# An antibody Fv against a Bacilli RNA-binding protein

The target is an RNA-binding protein from Bacilli, or possibly one domain of it. The site spans a helical face, neighbouring strands rich in glutamate, and adjoining loops.

Target sequence: MKTHYLKIAPIFYRDVVSGKKKFEIRVNDRNFLEGDHLILHEYENGEYTGNEVEVLVTYIPDFPLPDDYVVMGIELYKEESQ

Starting Fv: VH: QVQLQESGPGLVAPSQSLSITCTVSGFSLIIYTVNWVRQPPGKGLEWLGMIGYEDVTKYNSALKSRLSISKDNSKSQVFLKMNSLHTDDTARYYCARQYASSMNYWGQGTTVTVSS VL: DIVLTQSPASLSASVGETVTITCRASGNIYDYLAWYQQKQGKSPQLLVYYASTLADGVPSRFSGSGSGTQYSLKINSLQPDDFGSYYCQHSYGITTFGGGTKLEIK

A model of the two together, with the target as the first chain:
């Protein structure tokens, strides 16, 4: 299990937080695997905004895409309560 | 398990500086933004500022000339410094971890009294 | 800076009633809005994030709604444990809090 740090534009950040956007499409330059975590850092105008959200990679289709792209199913990560 | 705990001086004289440390556990300061929030006695919550990924900092516009926020990722500590204290700076000071643009884990807070 | 105006400032209601607290933003905050409950002497606790998503462990009688500049927190079937102060907060750009609403149970 690995944690990946990725930039995300505000419009897509909002869609992930709301649960509307349930996937990420990225160049697989990181060897993404099911069970990995993505930290999506909101990025606008050449700067991080200070907003982030963590998602779990739930599914990677066994379907090759051109140019090393990968589609990843995602869901919001919820830490275990005490 | 996510935890945050504030440690501060308790009593400080006017015109001096305030330093408060937030010690965190159960999450990485490299990843997550931590916010500072204060609450004067009997009053509402006031955001002071934050530090996040790649040391991005933002400050309350009215206070930013007196505020400095920093962190030490290896010690799991976030630091708040406020200069030129007034009695109006008397408050309970909180640190809180951010999640999805909100603050889902809060420390218990530490009371700072600014009095001559 | 975007200002949040929260109303009412104080509210009294009976157990079993439904209450609504409002939060108006001076500009569009794109649903970057959260609601917190604070009981006397305790730290704030997150109730709702992203305008309408309930935080884990929060009873379903709490709900958030709204968009743009107008947001609301609704508490159905008010319980004795619900009294305290409530705050809205936005994080679009910098962060600010609303002025708070003190909810007293009759």

Numbering is sequential along each chain. Binder residues are marked VH or VL, and unmarked residues belong to the target. All structures and binding outcomes are computed, and none has been measured. Each mutant is built on, and compared with, the best design so far, called the parent.

## The helical face and its neighbours

Introducing VL Y49->A + VL Y50->F is predicted to raise binding. Framework residue VL Y49 gives up its packing on V17, while VL F50 in CDR-L2 still covers R14, V17 and S18, so that contact needs no hydroxyl. Elsewhere, VH Y99 gains packing on V53 and a hydrogen bond to the E54 backbone, VH Y32 gains packing on E52, and VH T33 loses a backbone bond to E52. The benefit may come from a small reseating of the Fv. This mutant becomes the parent.

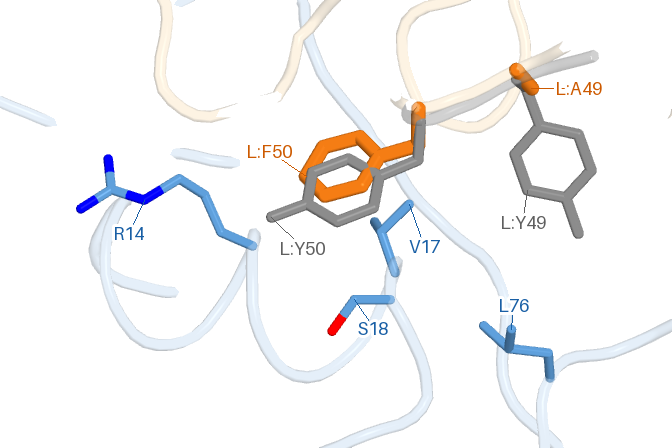
VL Y49->A and VL Y50->F, with old side chains in gray, new ones in orange, and target R14, V17, S18 and L76 in blue. The close-ups each come from a single predicted structure, whose polar contacts are dashed; the text follows the consensus of the predictions, so the two can differ.

When VH T33->S + VL F50->L is modelled, the complex is strongly destabilized. Serine in CDR-H1 keeps the hydrogen bond to the G50 backbone but loses the one to E52. Leucine reaches only V17, leaving R14 and S18 uncovered. These conservative mutations thus weaken contacts in both chains, and either could be responsible.

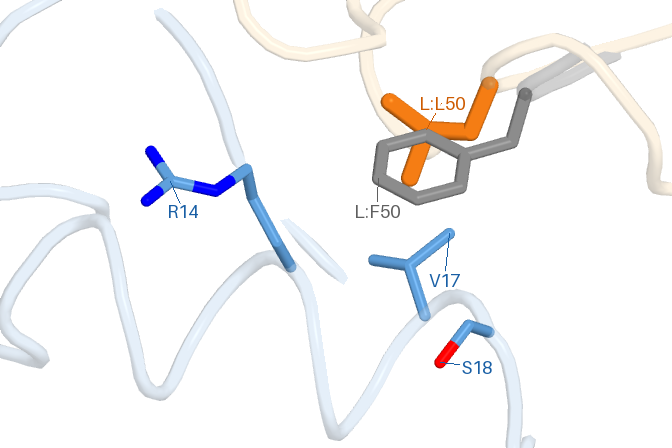
VL F50->L beside target R14, V17 and S18.

Against the parent, VH S101->G + VL Y32->W loses heavily on predicted affinity. Glycine in CDR-H3 forfeits the hydrogen bonds to Y13 and N51. Tryptophan in CDR-L1 packs on Y13, R14 and V17 but no longer bonds to E42. The larger ring apparently cannot offset the missing polar contacts.

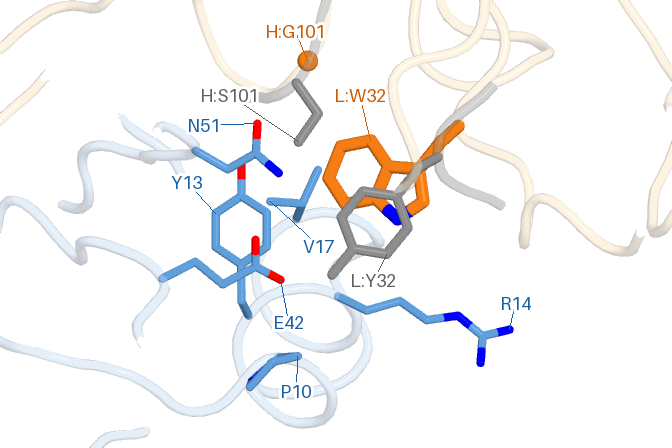
VH S101->G and VL Y32->W among target Y13, R14, V17, E42 and N51.

Here VH Y105->N + VL Y30->F keeps predicted binding about steady, and the parent is retained. VH Y105 only grazes E79 and S81, so asparagine has little to lose. VL F30 packs on R14 as tyrosine does, suggesting that this hydroxyl is dispensable.

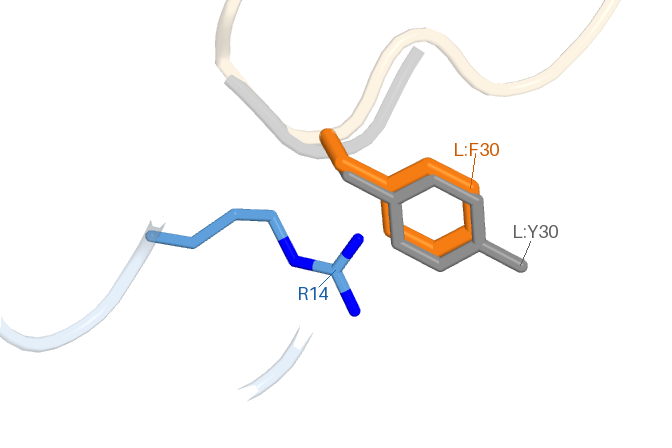
VL Y30->F beside target R14.

## The glutamates E42, E52, E54 and E79

Introducing VH Y32->L + VH R97->L is expected to lower binding. VH L32 still packs on E52 but cannot hydrogen-bond to E54, and VH L97 abandons the salt bridge with E79. The bond from VH T33 to E52 also disappears. Leucine offers these carboxylates neither a donor nor a countercharge.

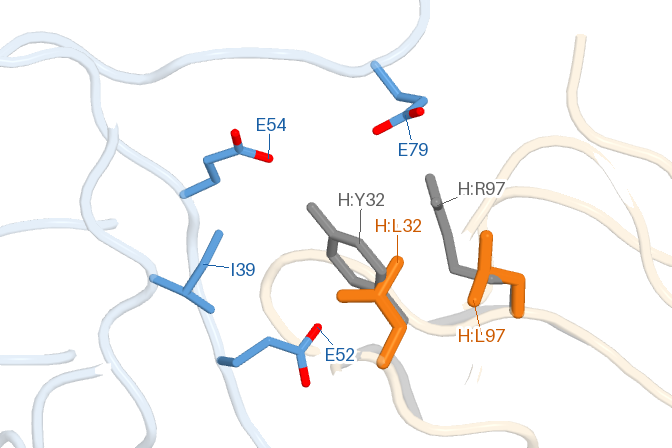
VH Y32->L and VH R97->L near target E52, E54 and E79.

When VH Y32->G + VH V56->L is modelled, the complex is destabilized. Glycine loses the E54 bond and most contact with E52. VH L56 in CDR-H2 extends its packing from Y48 to T49, and VH R97 gains a salt bridge with E52. These gains seem insufficient, perhaps because glycine leaves a gap and loosens CDR-H1.

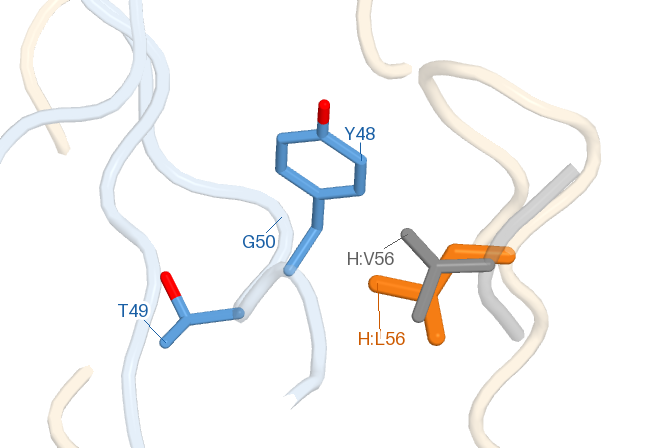
VH V56->L beside target Y48, T49 and G50.

Against the parent, VH A100->R + VL Y32->D loses on predicted affinity. Arginine in CDR-H3 trades packing on V17 for V53 and L76 and bonds to the Y77 backbone, while neighbouring VH Y99 loses its V53 packing and E54 backbone bond. Aspartate gives up the ring's contacts with Y13, R14 and E42, and its charge is a poor match for that glutamate.

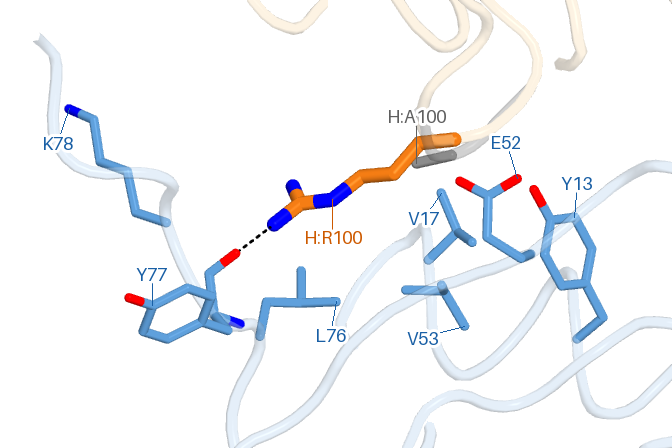
VH A100->R among target V17, E52, V53, L76 and Y77.

Here VL Y32->R + VL F50->Y sharply lowers predicted binding. Arginine forms a salt bridge with E42, bonds to the P10 backbone and packs on Y13, but loses R14. The restored VL Y50 touches only V17, although it also covers R14 and S18 in the starting design. R14 thus loses two aromatic partners, which may outweigh the new ion pair.

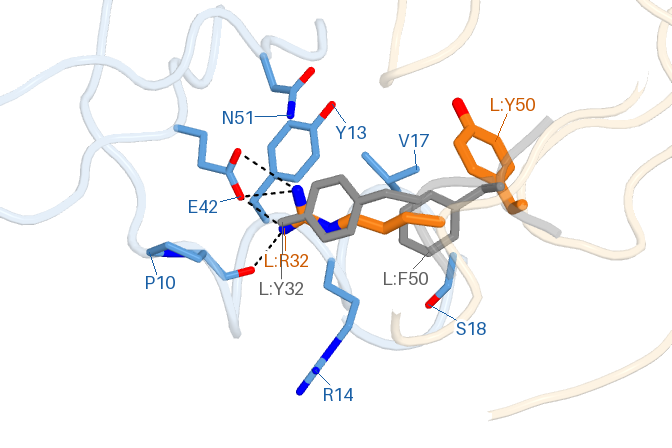
VL Y32->R and VL F50->Y near target P10, Y13, R14, V17 and E42.

## The patch around Y5 and Y48

Introducing VH Y53->F + VH K58->T is predicted to leave binding essentially intact, so the parent stays. Phenylalanine in CDR-H2 preserves the packing on Y5, H41 and Y48. Threonine drops the lysine's packing and backbone bond at T49, which therefore appear expendable.

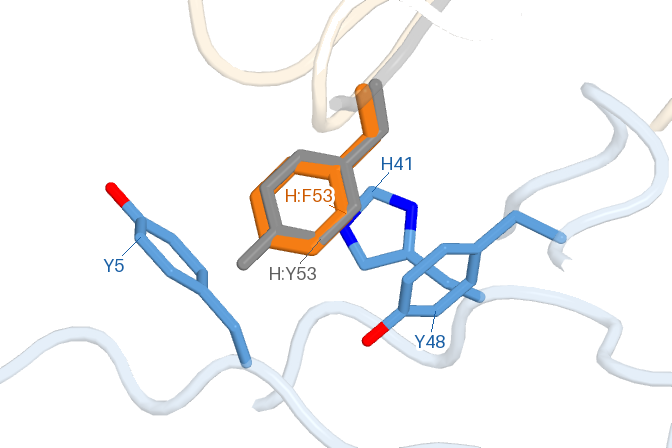
VH Y53->F against target Y5, H41 and Y48.

When VH I31->E + VH Q98->S is modelled, the complex is stabilized. Glutamate in CDR-H1 still packs on Y5 and I39 and adds a hydrogen bond to Y5, combining a useful carbon stem with an accepting tip. Serine in CDR-H3 surrenders the glutamine's bonds to G50 and N51, but VH T33 regains its backbone bond to E52. The gain cannot be assigned to either mutation alone, and both pass into the new parent.

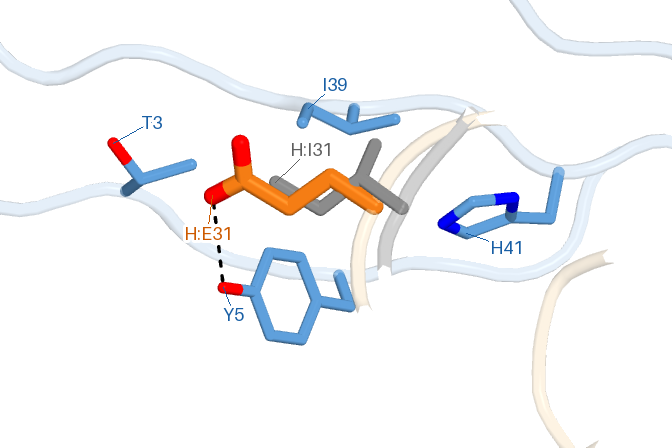
VH I31->E near target T3, Y5, I39 and H41.

Against the parent, VH M50->L + VH E54->R roughly ties on predicted affinity and is not kept. Leucine retains only faint contact with G50, and arginine packs on Y48 as glutamate does. The tolerated charge reversal suggests that this part of CDR-H2 mainly supplies packing.

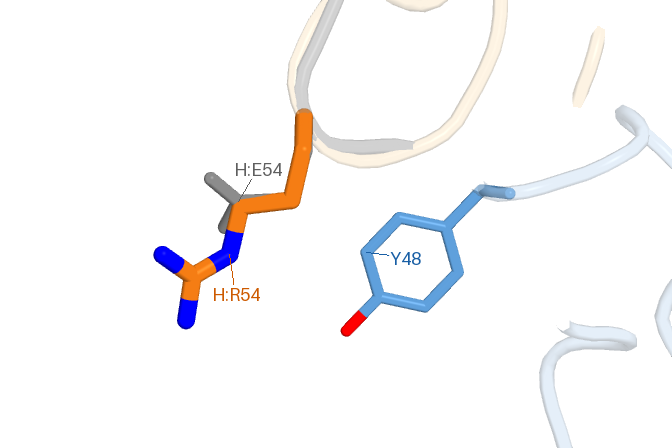
VH E54->R beside target Y48.

## The helix, strands and Y48 loop together

Here VH S101->G + VL Y32->R greatly lowers predicted binding. Glycine again loses the bonds to Y13 and N51, and arginine again pairs with E42 while letting go of R14. Even with VL F50 present, the salt bridge does not appear to compensate.

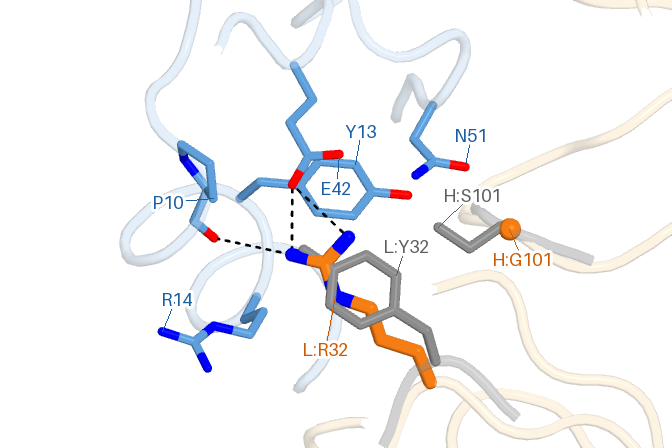
VH S101->G and VL Y32->R among target P10, Y13, R14, E42 and N51.

Introducing VH E31->M + VL Y32->P is expected to lower binding substantially. Methionine keeps the packing on Y5 and I39 without the hydrogen bond. Proline makes no lasting target contact, and VH S101 loses its bond to N51. All tested replacements of VL Y32 fare poorly, which points to this tyrosine, although none is tested alone.

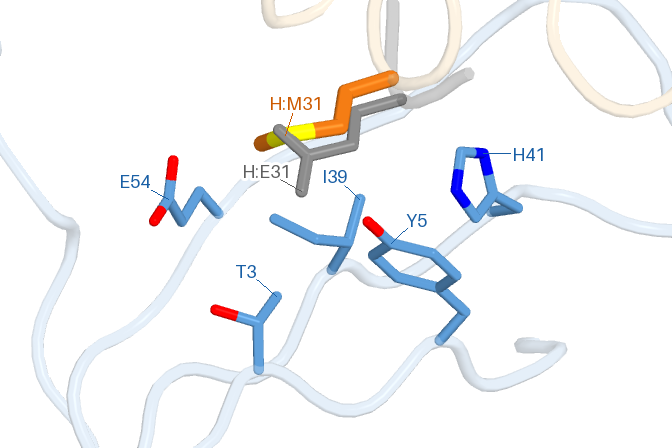
VH E31->M near target Y5, I39 and H41.

When VH T33->K + VH Y53->M is modelled, the complex is markedly destabilized. Lysine keeps the G50 bond and adds a bond to N51 and a salt bridge with E52, but the backbone bond to E52 is lost. Methionine holds Y5 and H41 but misses Y48. VH E31 also loses its Y5 bond and VH E54 its Y48 packing, suggesting a disturbed fit across both loops.

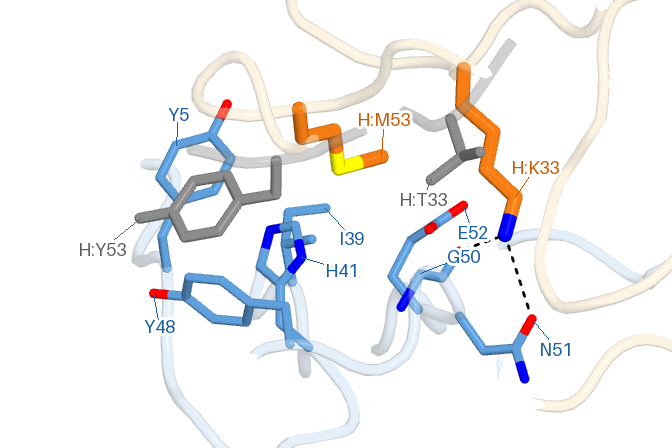
VH T33->K and VH Y53->M among target Y5, H41, Y48, G50, N51 and E52.

Against the parent, VH Y32->L + VL S91->N about ties on predicted affinity and is set aside. Leucine exchanges the E54 bond for packing on E52, and asparagine in CDR-L3 bonds to N51 in place of the serine's backbone. The E54 bond thus seems dispensable. The earlier loss with VH L32 may owe more to removing VH R97, though the parents differ.

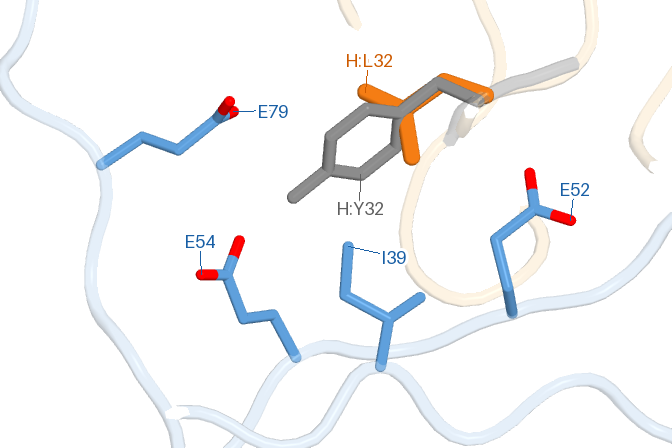
VH Y32->L near target I39, E52 and E54.

Here VH M50->R + VH Y53->I lowers predicted binding. Arginine trades packing on G50 for a bond to the T49 backbone, which VH K58 loses. Isoleucine touches H41 and Y48 but not Y5. Like methionine, it spans only part of the patch that a ring covers, a plausible cause of the loss.

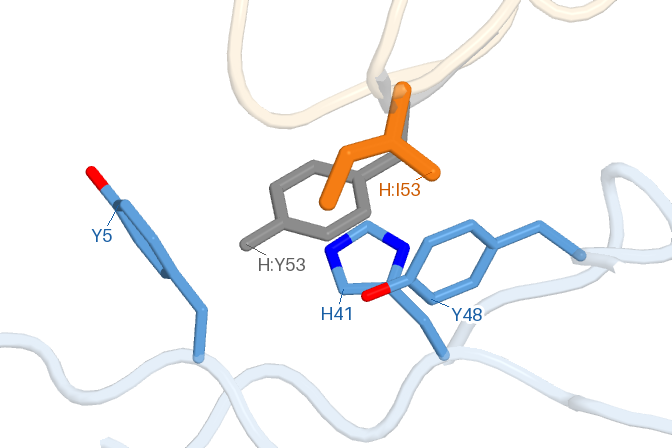
VH Y53->I against target Y5, H41 and Y48.

## The interface as a whole

The best design carries VH I31->E + VH Q98->S + VL Y49->A + VL Y50->F. It is predicted to bind far better than the starting Fv, through a confidently modelled interface.

Final Fv: VH: QVQLQESGPGLVAPSQSLSITCTVSGFSLIEYTVNWVRQPPGKGLEWLGMIGYEDVTKYNSALKSRLSISKDNSKSQVFLKMNSLHTDDTARYYCARSYASSMNYWGQGTTVTVSS VL: DIVLTQSPASLSASVGETVTITCRASGNIYDYLAWYQQKQGKSPQLLVAFASTLADGVPSRFSGSGSGTQYSLKINSLQPDDFGSYYCQHSYGITTFGGGTKLEIK

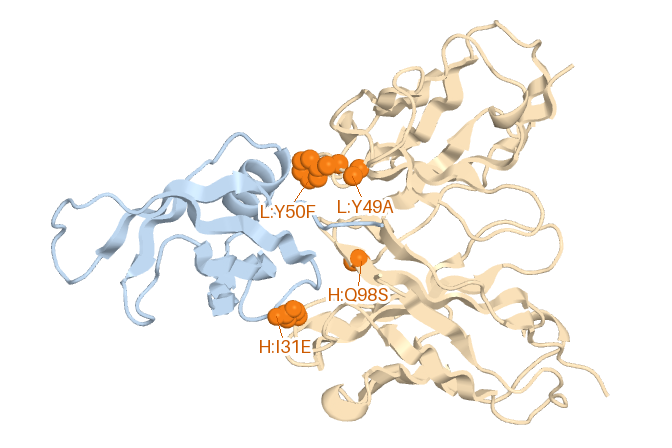
The final complex, with the target in pale blue, the Fv in pale orange, and side chains that differ from the start as orange spheres.

Because the mutations come in pairs, preferences at single positions remain inferences. On the helical face, the predictions favor tyrosine at VL 32, packing on Y13 and R14 while bonding to E42, and phenylalanine at VL 50. Along the strand and adjoining loop, they favor small hydroxyl side chains: VH T33 for G50 and E52, and VH S101 for N51 and nearby Y13. They also favor a ring at VH 53 spanning Y5, H41 and Y48, glutamate at VH 31 together with serine at VH 98, alanine at VH 100 and VL 49, and arginine at VH 97 opposite E79.

VH 54, VH 58 and VH 105 look permissive, and VL 30 accepts phenylalanine. The predictions disfavor glycine at VH 32 or VH 101, aliphatic replacements for the rings at VH 53 and VL 50, and long basic side chains at VH 33 or VL 32, even when they form a salt bridge.